# Side-chain swaps in an antibody Fv against citrate lyase acyl carrier protein

The binder covers a helix of the bacterial citrate lyase acyl carrier protein, the loop leading into it and a neighbouring strand. Charged side chains crowd the early turns of the helix, while its later turns form a hydrophobic patch with the strand. All structures here are predicted, and the binding outcomes are computed from them rather than measured.

Target sequence: MEIYNKGIAGTLESSDAMITVEPNESGIELYVDSVVMNVYGRQIKELILKTLATLEVAKAKVTVIDKGALECTLKARLECAVYRSCDASRKNIPWENI

Starting Fv: VH: QVQLQESGPGLVKPSETLSLTCTVSGFSVSEDEQHWVRQAPGKGLEWLGVIVLAIYTEYNTPFTSRLTISVDTSKNQFSLKLSSVTAADTAVYYCARNDDDDEWHWGQGTLVTVSS VL: EIVLTQSPDFQSVTPKEKVTITCRASQSVGSNLHWYQQKPDQSPKLLIKHASELLSGIPSRFSGSGSGTDFTLTINSLEAEDAATYYCQQHADYPSTFGQGTKLEIK

In silico complex, binder last:
């Protein structure tokens, strides 16, 4: 999938995470600020990277502000942010909605 | 069977670029974590950096301006380049893999000497 | 960066004695702490992962314990072949870091 626009998902509330996905020229840039960074920082980054790999995203800037989200929540927020950032309603489009 | 093997020149001149390749078998370089670690003679282990899932790199802070880790998936290899080397970069260089069970596998290491 | 401090730096020990090596992290790493053995001119050999999980093929005289910031490697009855340098490693976050090492020698 290609990232065309800024996509945002989630909140800064307790047990949630806000994830922002933006275009990048080369590779993955990943910025994580987490309340559990020292214990789970690498684990959070790997969950994000595995999810991006599954979605076939090779170029993105991803910012994660984690307030103690579960892994399933992190994955869901990231997927949502990626889909919102891939909205090609400008030009190219697949209207595969259903 | 997992195997890693470092290769590259054993002698590098100061100010030049140290270049090493790790050839792997038993897994794909596109999977999990591929690391570089070094050990100066008589000293401890120093983590240099990682490439994760062939898409993401992290470097130890002192090396961010000099170090590049890259992958060649067609050859099942990953590489290290360290620019502007000095005598302080003389060390045994190890490539290593961390799998999804946090089991680490190491190459045999290769000594690189930085000298005129 | 998470600093790991091992104690002692060096120990000369008699065979069949119990040996204890400690590793203290500057911040909590949960259980994401590994132990290695390294003999001269060899690569590090993983003994224990996740503080207490003994790797296949490692003798049962080796054990590990701890979580958070304080970790211990124990060799319950030292053998001559255990003379080596031992390192702890945390991999809870980047950069991954190692302790300074503990050298064990046989008396």
């Amino acid at each position: 999938m290609e990232i065309y626009n800024k996509g945002i998902a989630g909140t800064l509330e307790s047990s949630d995470a806000m994830i922002t996905v933006e275009p990048n020229e080369s590779g993955i840039e990943l910025y994580v600020d987490s309340v559990v960074m020292n214990v789970y920082g690498r684990q959070i980054k790997e969950l994000i990277l595995k999810t991006l790999a599954t979605l076939e995203v090779a170029k993105a800037k991803v910012t994660v502000i984690d307030k103690g989200a579960l892994e399933c929540t992190l994955k869901a927020r990231l997927e949502c942010a990626v889909y919102r950032s891939c909205d090609a309603s400008r030009k190219n489009i697949p209207w595969e909605n259903i | 069977q997992v195997q890693l093997q470092e290769s590259g020149p054993g002698l590098v001149k100061p100010s030049e670029t140290l270049s090493l390749t790790c050839t792997v078998s038993g897994f794909s370089v596109s999977e999990d974590e591929q690391h570089w670690v070094r050990q100066a003679p008589g000293k401890g282990l120093e983590w240099l950096g990682v490439i994760v899932l062939a898409i993401y790199t992290e470097y130890n802070t002192p090396f961010t301006s000099r170090l590049t880790i890259s992958v060649d998936t067609s050859k099942n290899q990953f590489s290290l380049k360290l620019s502007s080397v000095t005598a302080a970069d003389t060390a045994v260089y190890y490539c290593a893999r961390n799998d999804d069970d946090d089991e680490w596998h190491w190459g045999q290491g290769t000594l690189v000497t930085v000298s005129s | 960066e998470i600093v790991l401090t091992q104690s002692p730096d060096f120990q000369s020990v008699t065979p069949k004695e119990k040996v204890t090596i400690t590793c203290r992290a500057s911040q909590s790493v949960g259980s994401n702490l590994h132990w290695y053995q390294q003999k001269p001119d060899q690569s590090p050999k993983l003994l224990i992962k996740h503080a207490s999980e003994l790797l296949s093929g490692i003798p049962s005289r080796f054990s590990g314990s701890g979580s958070g910031t304080d970790f211990t490697l124990t060799i319950n009855s030292l053998e001559a072949e255990d003379a080596a340098t031992y390192y702890c490693q945390q991999h809870a976050d980047y950069p991954s870091t190692f302790g300074q090492g503990t050298k064990l020698e046989i008396k």

Binder residues carry the prefix HC (heavy chain) or LC (light chain), and unprefixed residues belong to the target. Numbering is sequential along each chain. Each step modifies the baseline, the best design so far.

At the start, CDR-H2 lies against Ile28, Leu30, Leu49 and Lys50, while CDR-L3 meets the loop and the beginning of the helix. HC Glu33 and HC Asp102 form salt bridges with Arg42, and HC Glu58 forms one with Lys45.

## The light-chain loops and CDR-H2

The first step, HC Ala54Leu + LC His91Tyr + LC Ala92Ile, gives a variant predicted to bind about as strongly as the baseline, and it is not kept. LC Ile92 reaches Asn38, but LC Tyr91 retains only the backbone hydrogen bond to Arg42, giving up the histidine's packing and second hydrogen bond. Gain and loss may cancel. HC position 54 makes no lasting contact in either form.

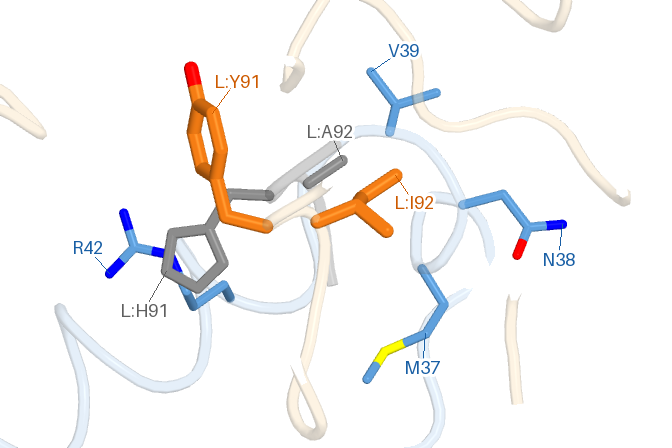
LC Ala92Ile and LC His91Tyr beside Asn38, Val39 and Arg42, with old side chains gray, new ones orange and target residues blue. These views use one predicted model apiece and draw its polar contacts as dashes; the text goes by what most predictions agree on, which may be fewer bonds.

HC Tyr56Phe + HC Glu58Arg + LC Gln27Ser seems to diminish predicted affinity sharply. The variant cannot be placed reliably on the target, so only the old contacts offer clues. Arginine puts a positive charge where HC Glu58 pairs with Lys45, a plausible source of repulsion. However, HC Tyr56 on the hydrophobic patch and LC Gln27 against Asn38 change as well.

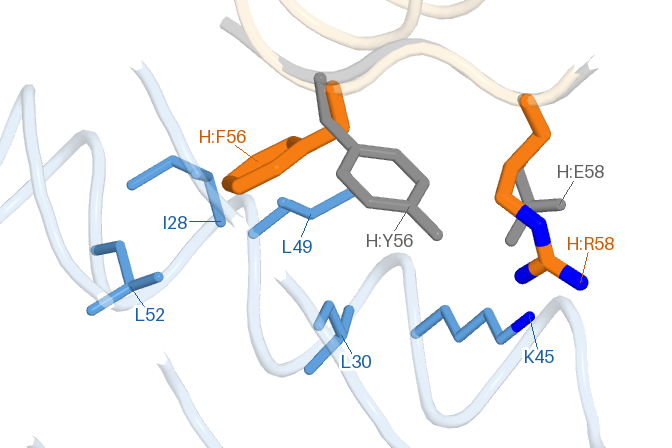
HC Tyr56Phe and HC Glu58Arg, overlaid on the baseline pose near Ile28, Leu30, Lys45 and Leu49.

With LC Val29Ala present, the binder's hold is expected to tighten, and this variant becomes the baseline. Both side chains only graze Asn38 and Val39, so direct contact does not explain the gain. LC Asp93 now rests against Asn38, which may reflect a small shift in the loops.

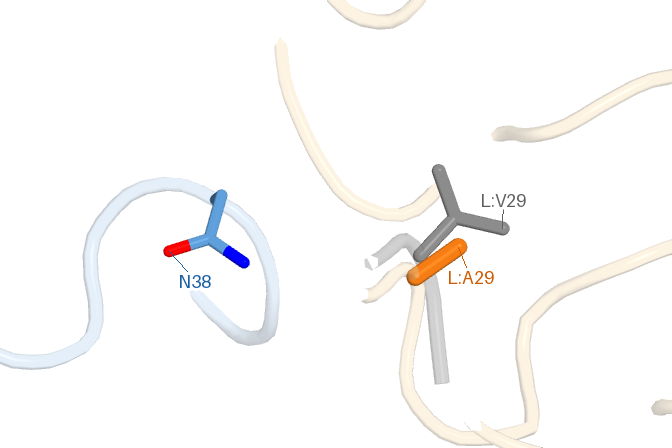
LC Val29Ala near Asn38.

The HC Leu53Tyr + LC Ala29Ile + LC Tyr94Trp variant is modelled as a stronger binder than the baseline, and all three swaps carry forward. HC Tyr53 keeps the contacts with Leu49 and Lys50 and adds Ala53. LC Trp94 covers Arg42 and Lys45, as tyrosine does, and extends to Glu46 and Leu49. LC Ile29 remains peripheral. Broader aromatic coverage of the helix is a likely explanation, although no swap is isolated.

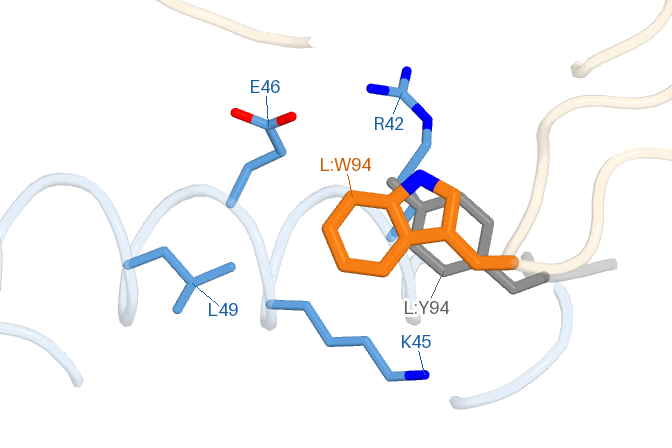
LC Tyr94Trp against Arg42, Lys45, Glu46 and Leu49.

## Around Arg42 and the preceding loop

For HC Glu33Trp + HC Tyr56Ile + LC Gly30Met, the interface is predicted to bind far worse. No dependable model of the complex emerges. The swaps remove an acidic partner of Arg42, take the aromatic ring off Ile28, Leu30 and Leu49, and add bulk near Val39. Any of these could contribute.

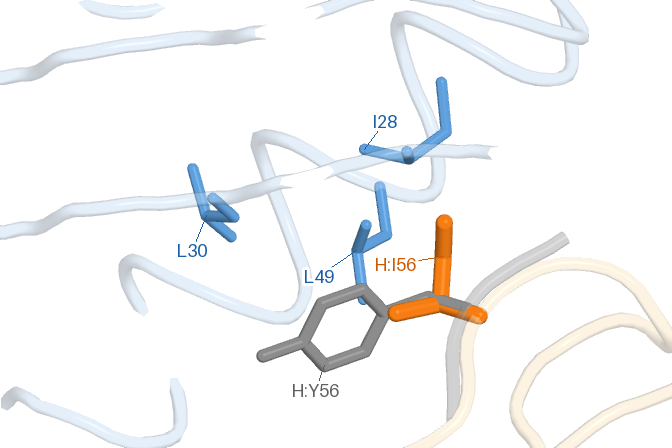
HC Tyr56Ile with Ile28, Leu30 and Leu49.

The next step, HC Asn98Ile + HC Asp102Phe + LC Asn32Lys, is computed to bind much less strongly than the baseline. Arg42 loses both its hydrogen bond from HC Asn98 and its salt bridge with HC Asp102, receiving nonpolar neighbours instead. LC Lys32 packs against Val39 and Tyr40 and hydrogen-bonds to Gln43, but drops the asparagine's bond to the Val39 backbone. The added packing probably cannot repay the loss of polar partners.

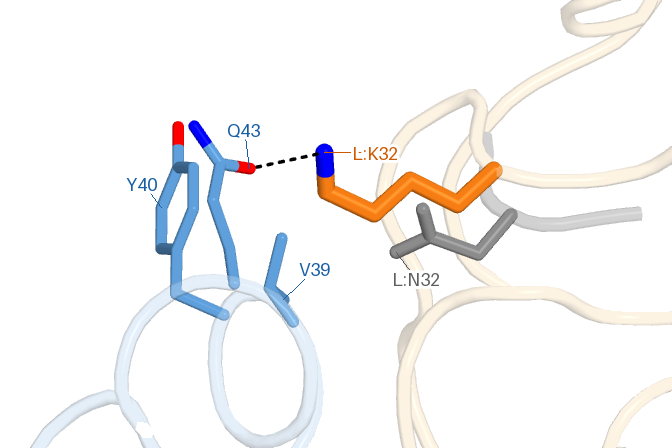
LC Asn32Lys beside Val39, Tyr40 and Gln43.

HC Tyr53Leu + LC Ala92Val + LC Asp93Gly appears to reduce modelled affinity greatly. LC Val92 gains contact with Asn38 and Val39, but HC Leu53 no longer reaches Ala53, and glycine removes the salt bridge between LC Asp93 and Lys45. Glycine may also make CDR-L3 more flexible. The combined result does not show that every swap is harmful.

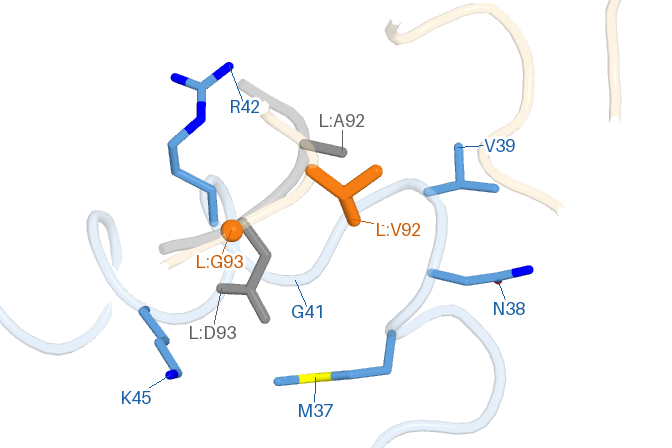
LC Ala92Val and LC Asp93Gly near Asn38, Val39, Arg42 and Lys45.

## The face of the helix

With LC Ile29Val + LC His91Tyr + LC Trp94Phe, the hold on the target is predicted to loosen. LC Phe94 touches only Arg42, whereas tryptophan also spans Lys45, Glu46 and Leu49. LC Tyr91 again keeps just the backbone hydrogen bond to Arg42, and LC Val29 stays at the margin. Reduced contact with the helix is the likely cost.

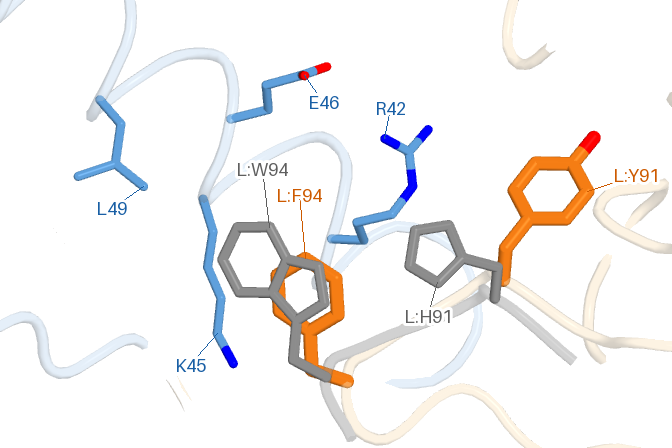
LC Trp94Phe and LC His91Tyr facing Arg42, Lys45, Glu46 and Leu49.

The HC Tyr53Lys + HC Asp102Met + LC Ile29Tyr variant is a far weaker predicted binder than the baseline. HC Lys53 forms a salt bridge with Glu46 but leaves Ala53, while HC Met102 replaces a salt bridge to Arg42 with simple packing. LC Tyr29 only brushes the loop. The new charge pair apparently fails to offset these losses.

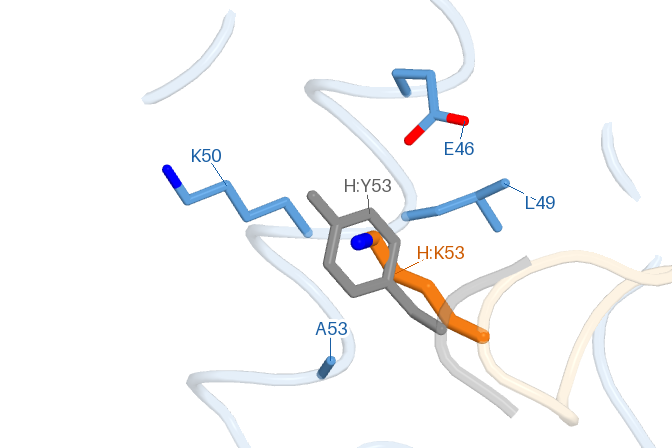
HC Tyr53Lys beside Glu46, Leu49, Lys50 and Ala53.

For LC Trp94Glu alone, the interface is computed to bind far worse. Glutamate still touches Arg42 and gains a salt bridge with Lys45, but the packing across Lys45, Glu46 and Leu49 disappears. This isolated swap suggests that broad coverage matters more here than charge pairing, perhaps because Lys45 already has acidic partners.

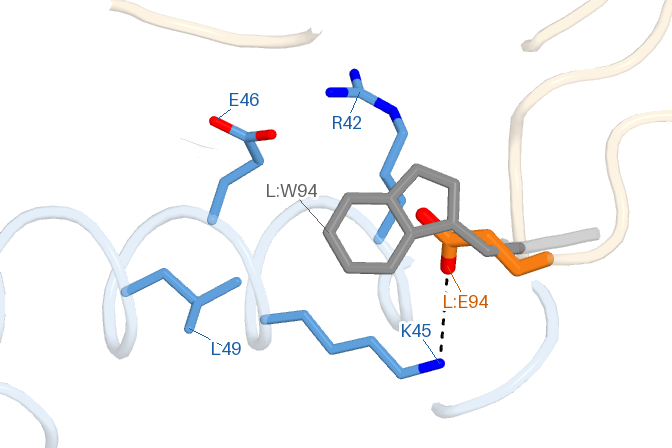
LC Trp94Glu with Arg42, Lys45, Glu46 and Leu49.

The HC Asp102Gln + LC Gly30Met + LC Trp94Lys variant is expected to bind much less strongly than the baseline. Its position on the target is too uncertain for new contacts to be read. The swaps neutralize a partner of Arg42, enlarge a residue near Val39, and replace the indole with a positive charge beside Arg42 and Lys45. Lost packing and repulsion are both plausible causes.

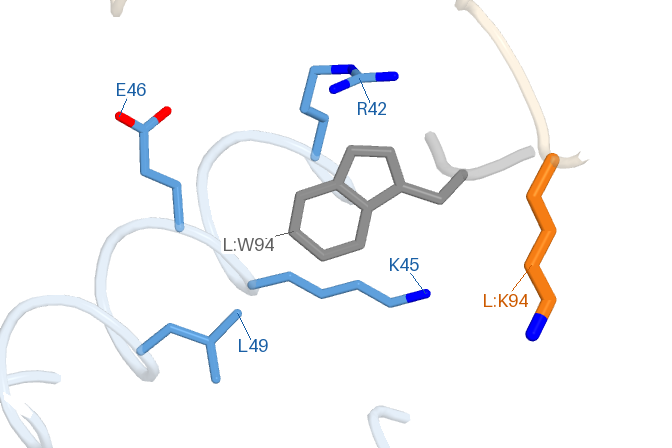
LC Trp94Lys near Arg42, Lys45, Glu46 and Leu49.

## CDR-L3 at the start of the helix

LC His91Asp seems to leave predicted affinity intact, and the baseline stays unchanged. Aspartate preserves the packing and backbone hydrogen bond with Arg42 and exchanges the histidine's other hydrogen bond for a salt bridge. The cost of burying another carboxylate may balance the added attraction.

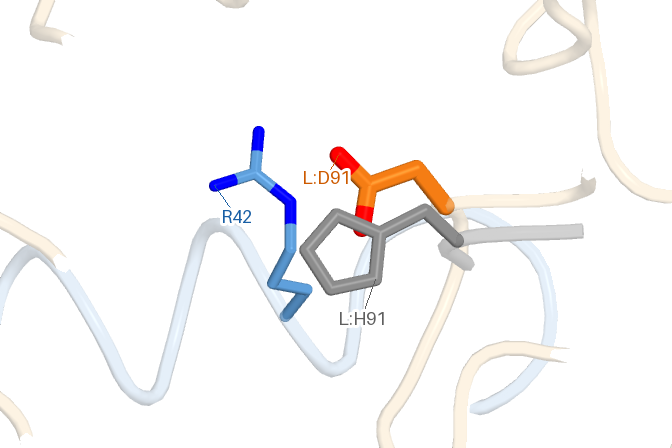
LC His91Asp beside Arg42.

When HC Trp104Tyr + LC His91Asp + LC Ala92Val are present together, the modelled hold tightens, and the variant becomes the baseline. LC Asp91 again pairs with Arg42. LC Val92 packs against Asn38 and Val39 and makes backbone hydrogen bonds to Gly41 and Arg42, although the Val39 and Gly41 contacts also appear with LC His91Asp alone. Since that swap is neutral by itself, the gain presumably needs one or both of the others. Valine offers the visible explanation, as HC position 104 has no persistent target contact before or after, but an indirect effect remains possible.

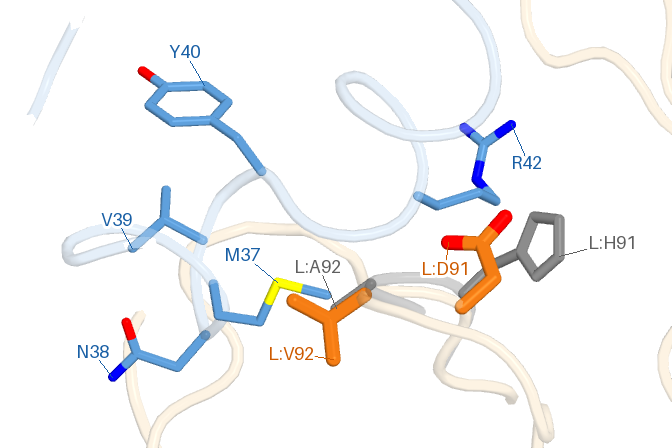
LC Ala92Val and LC His91Asp near Asn38, Val39 and Arg42.

## The Asn38 edge and the hydrophobic patch

The LC Ile29Val variant is essentially no different from the baseline in predicted binding and is not retained. Either side chain only skims Asn38, so removing a methyl group probably changes little at the interface.

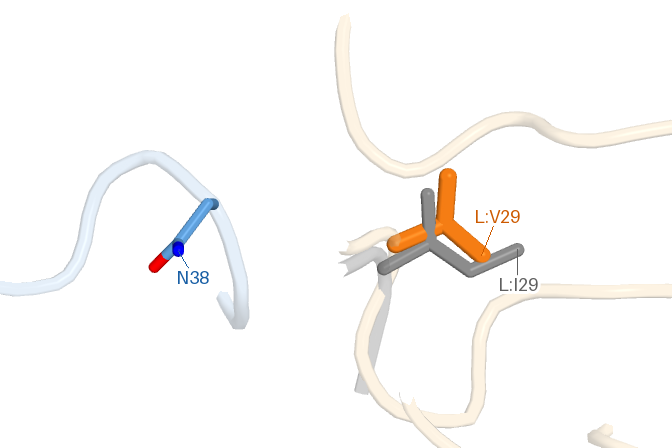
LC Ile29Val near Asn38.

For LC Ser28Tyr, the computed interface binds about the same, and serine stays. Despite its size, tyrosine makes no more than the same glancing contact with Asn38, which suggests that the ring finds little to pack against.

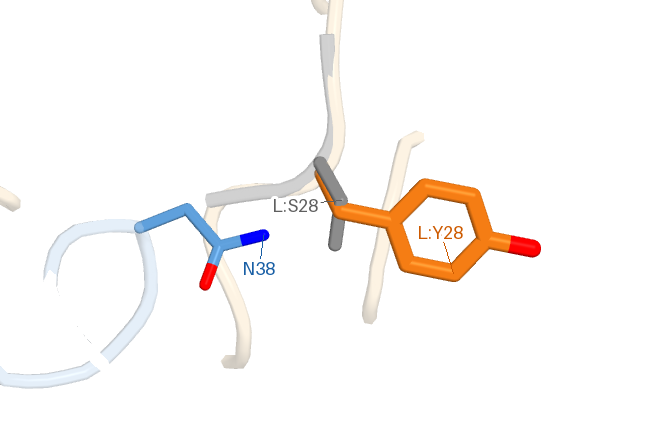
LC Ser28Tyr near Asn38.

The HC Glu33Asp + HC Val52Ile + HC Tyr56Val variant is predicted to bind far less strongly than the baseline. The shorter HC Asp33 loses the salt bridge to Arg42 yet remains near the like-charged Glu46. HC Val56 keeps Ile28 and Leu49 but no longer reaches Leu30. HC Ile52 still meets Leu49, while the neighbouring HC Tyr53 loses Leu49 and Ala53. Shortened reach probably matters, though the effects cannot be separated.

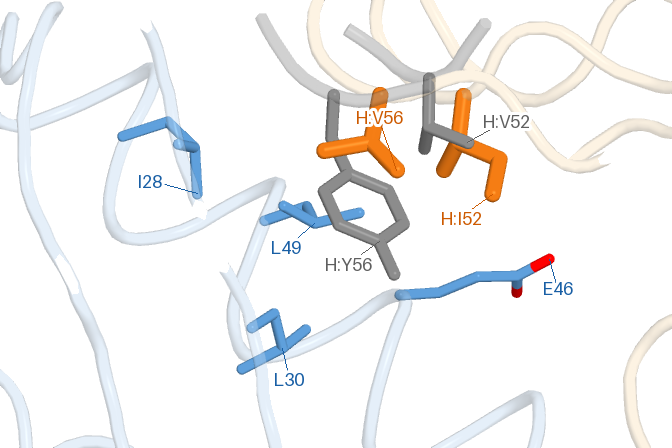
HC Tyr56Val and HC Val52Ile with Ile28, Leu30, Glu46 and Leu49.

## The whole interface

The best design differs from the start by HC Leu53Tyr + HC Trp104Tyr + LC Val29Ile + LC His91Asp + LC Ala92Val + LC Tyr94Trp. It is predicted to bind far better than the starting Fv, and its interface is modelled with confidence.

Best design: VH: QVQLQESGPGLVKPSETLSLTCTVSGFSVSEDEQHWVRQAPGKGLEWLGVIVYAIYTEYNTPFTSRLTISVDTSKNQFSLKLSSVTAADTAVYYCARNDDDDEYHWGQGTLVTVSS VL: EIVLTQSPDFQSVTPKEKVTITCRASQSIGSNLHWYQQKPDQSPKLLIKHASELLSGIPSRFSGSGSGTDFTLTINSLEAEDAATYYCQQDVDWPSTFGQGTKLEIK

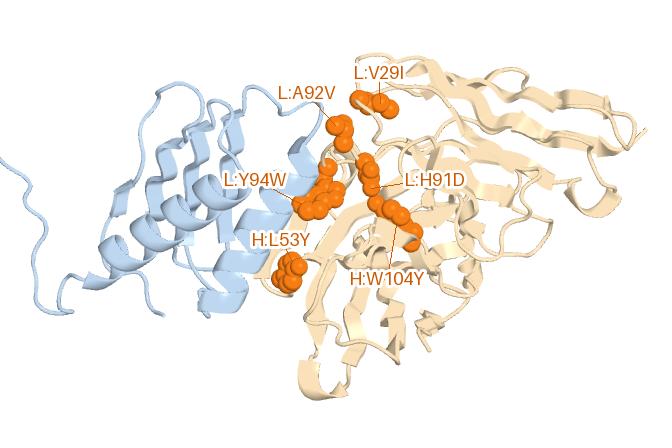
The complete complex, with the target pale blue, the binder pale orange and side chains that differ from the start as orange spheres.

The predictions favor a binder that gives the target's basic residues polar partners. Arg42 pairs with HC Glu33, HC Asp102 and LC Asp91, although histidine serves about as well at LC position 91 in a direct comparison. Lys45 pairs with HC Glu58 and LC Asp93.

They also favor broad aromatic surfaces along the helix and strand. The clearest case is LC Trp94, while support for HC Tyr53 and HC Tyr56 around Leu49 comes from combined swaps. A compact hydrophobic residue such as valine appears to suit LC position 92, against Asn38 and Val39. LC positions 28 and 29 lie at the edge and tolerate some variation.

The changes to avoid are a charged residue at LC position 94, a smaller aliphatic residue at HC position 56, and removal or shortening of the acids facing Arg42 and Lys45. Every variant that replaces one of those acids has much weaker predicted binding, though each also carries other swaps.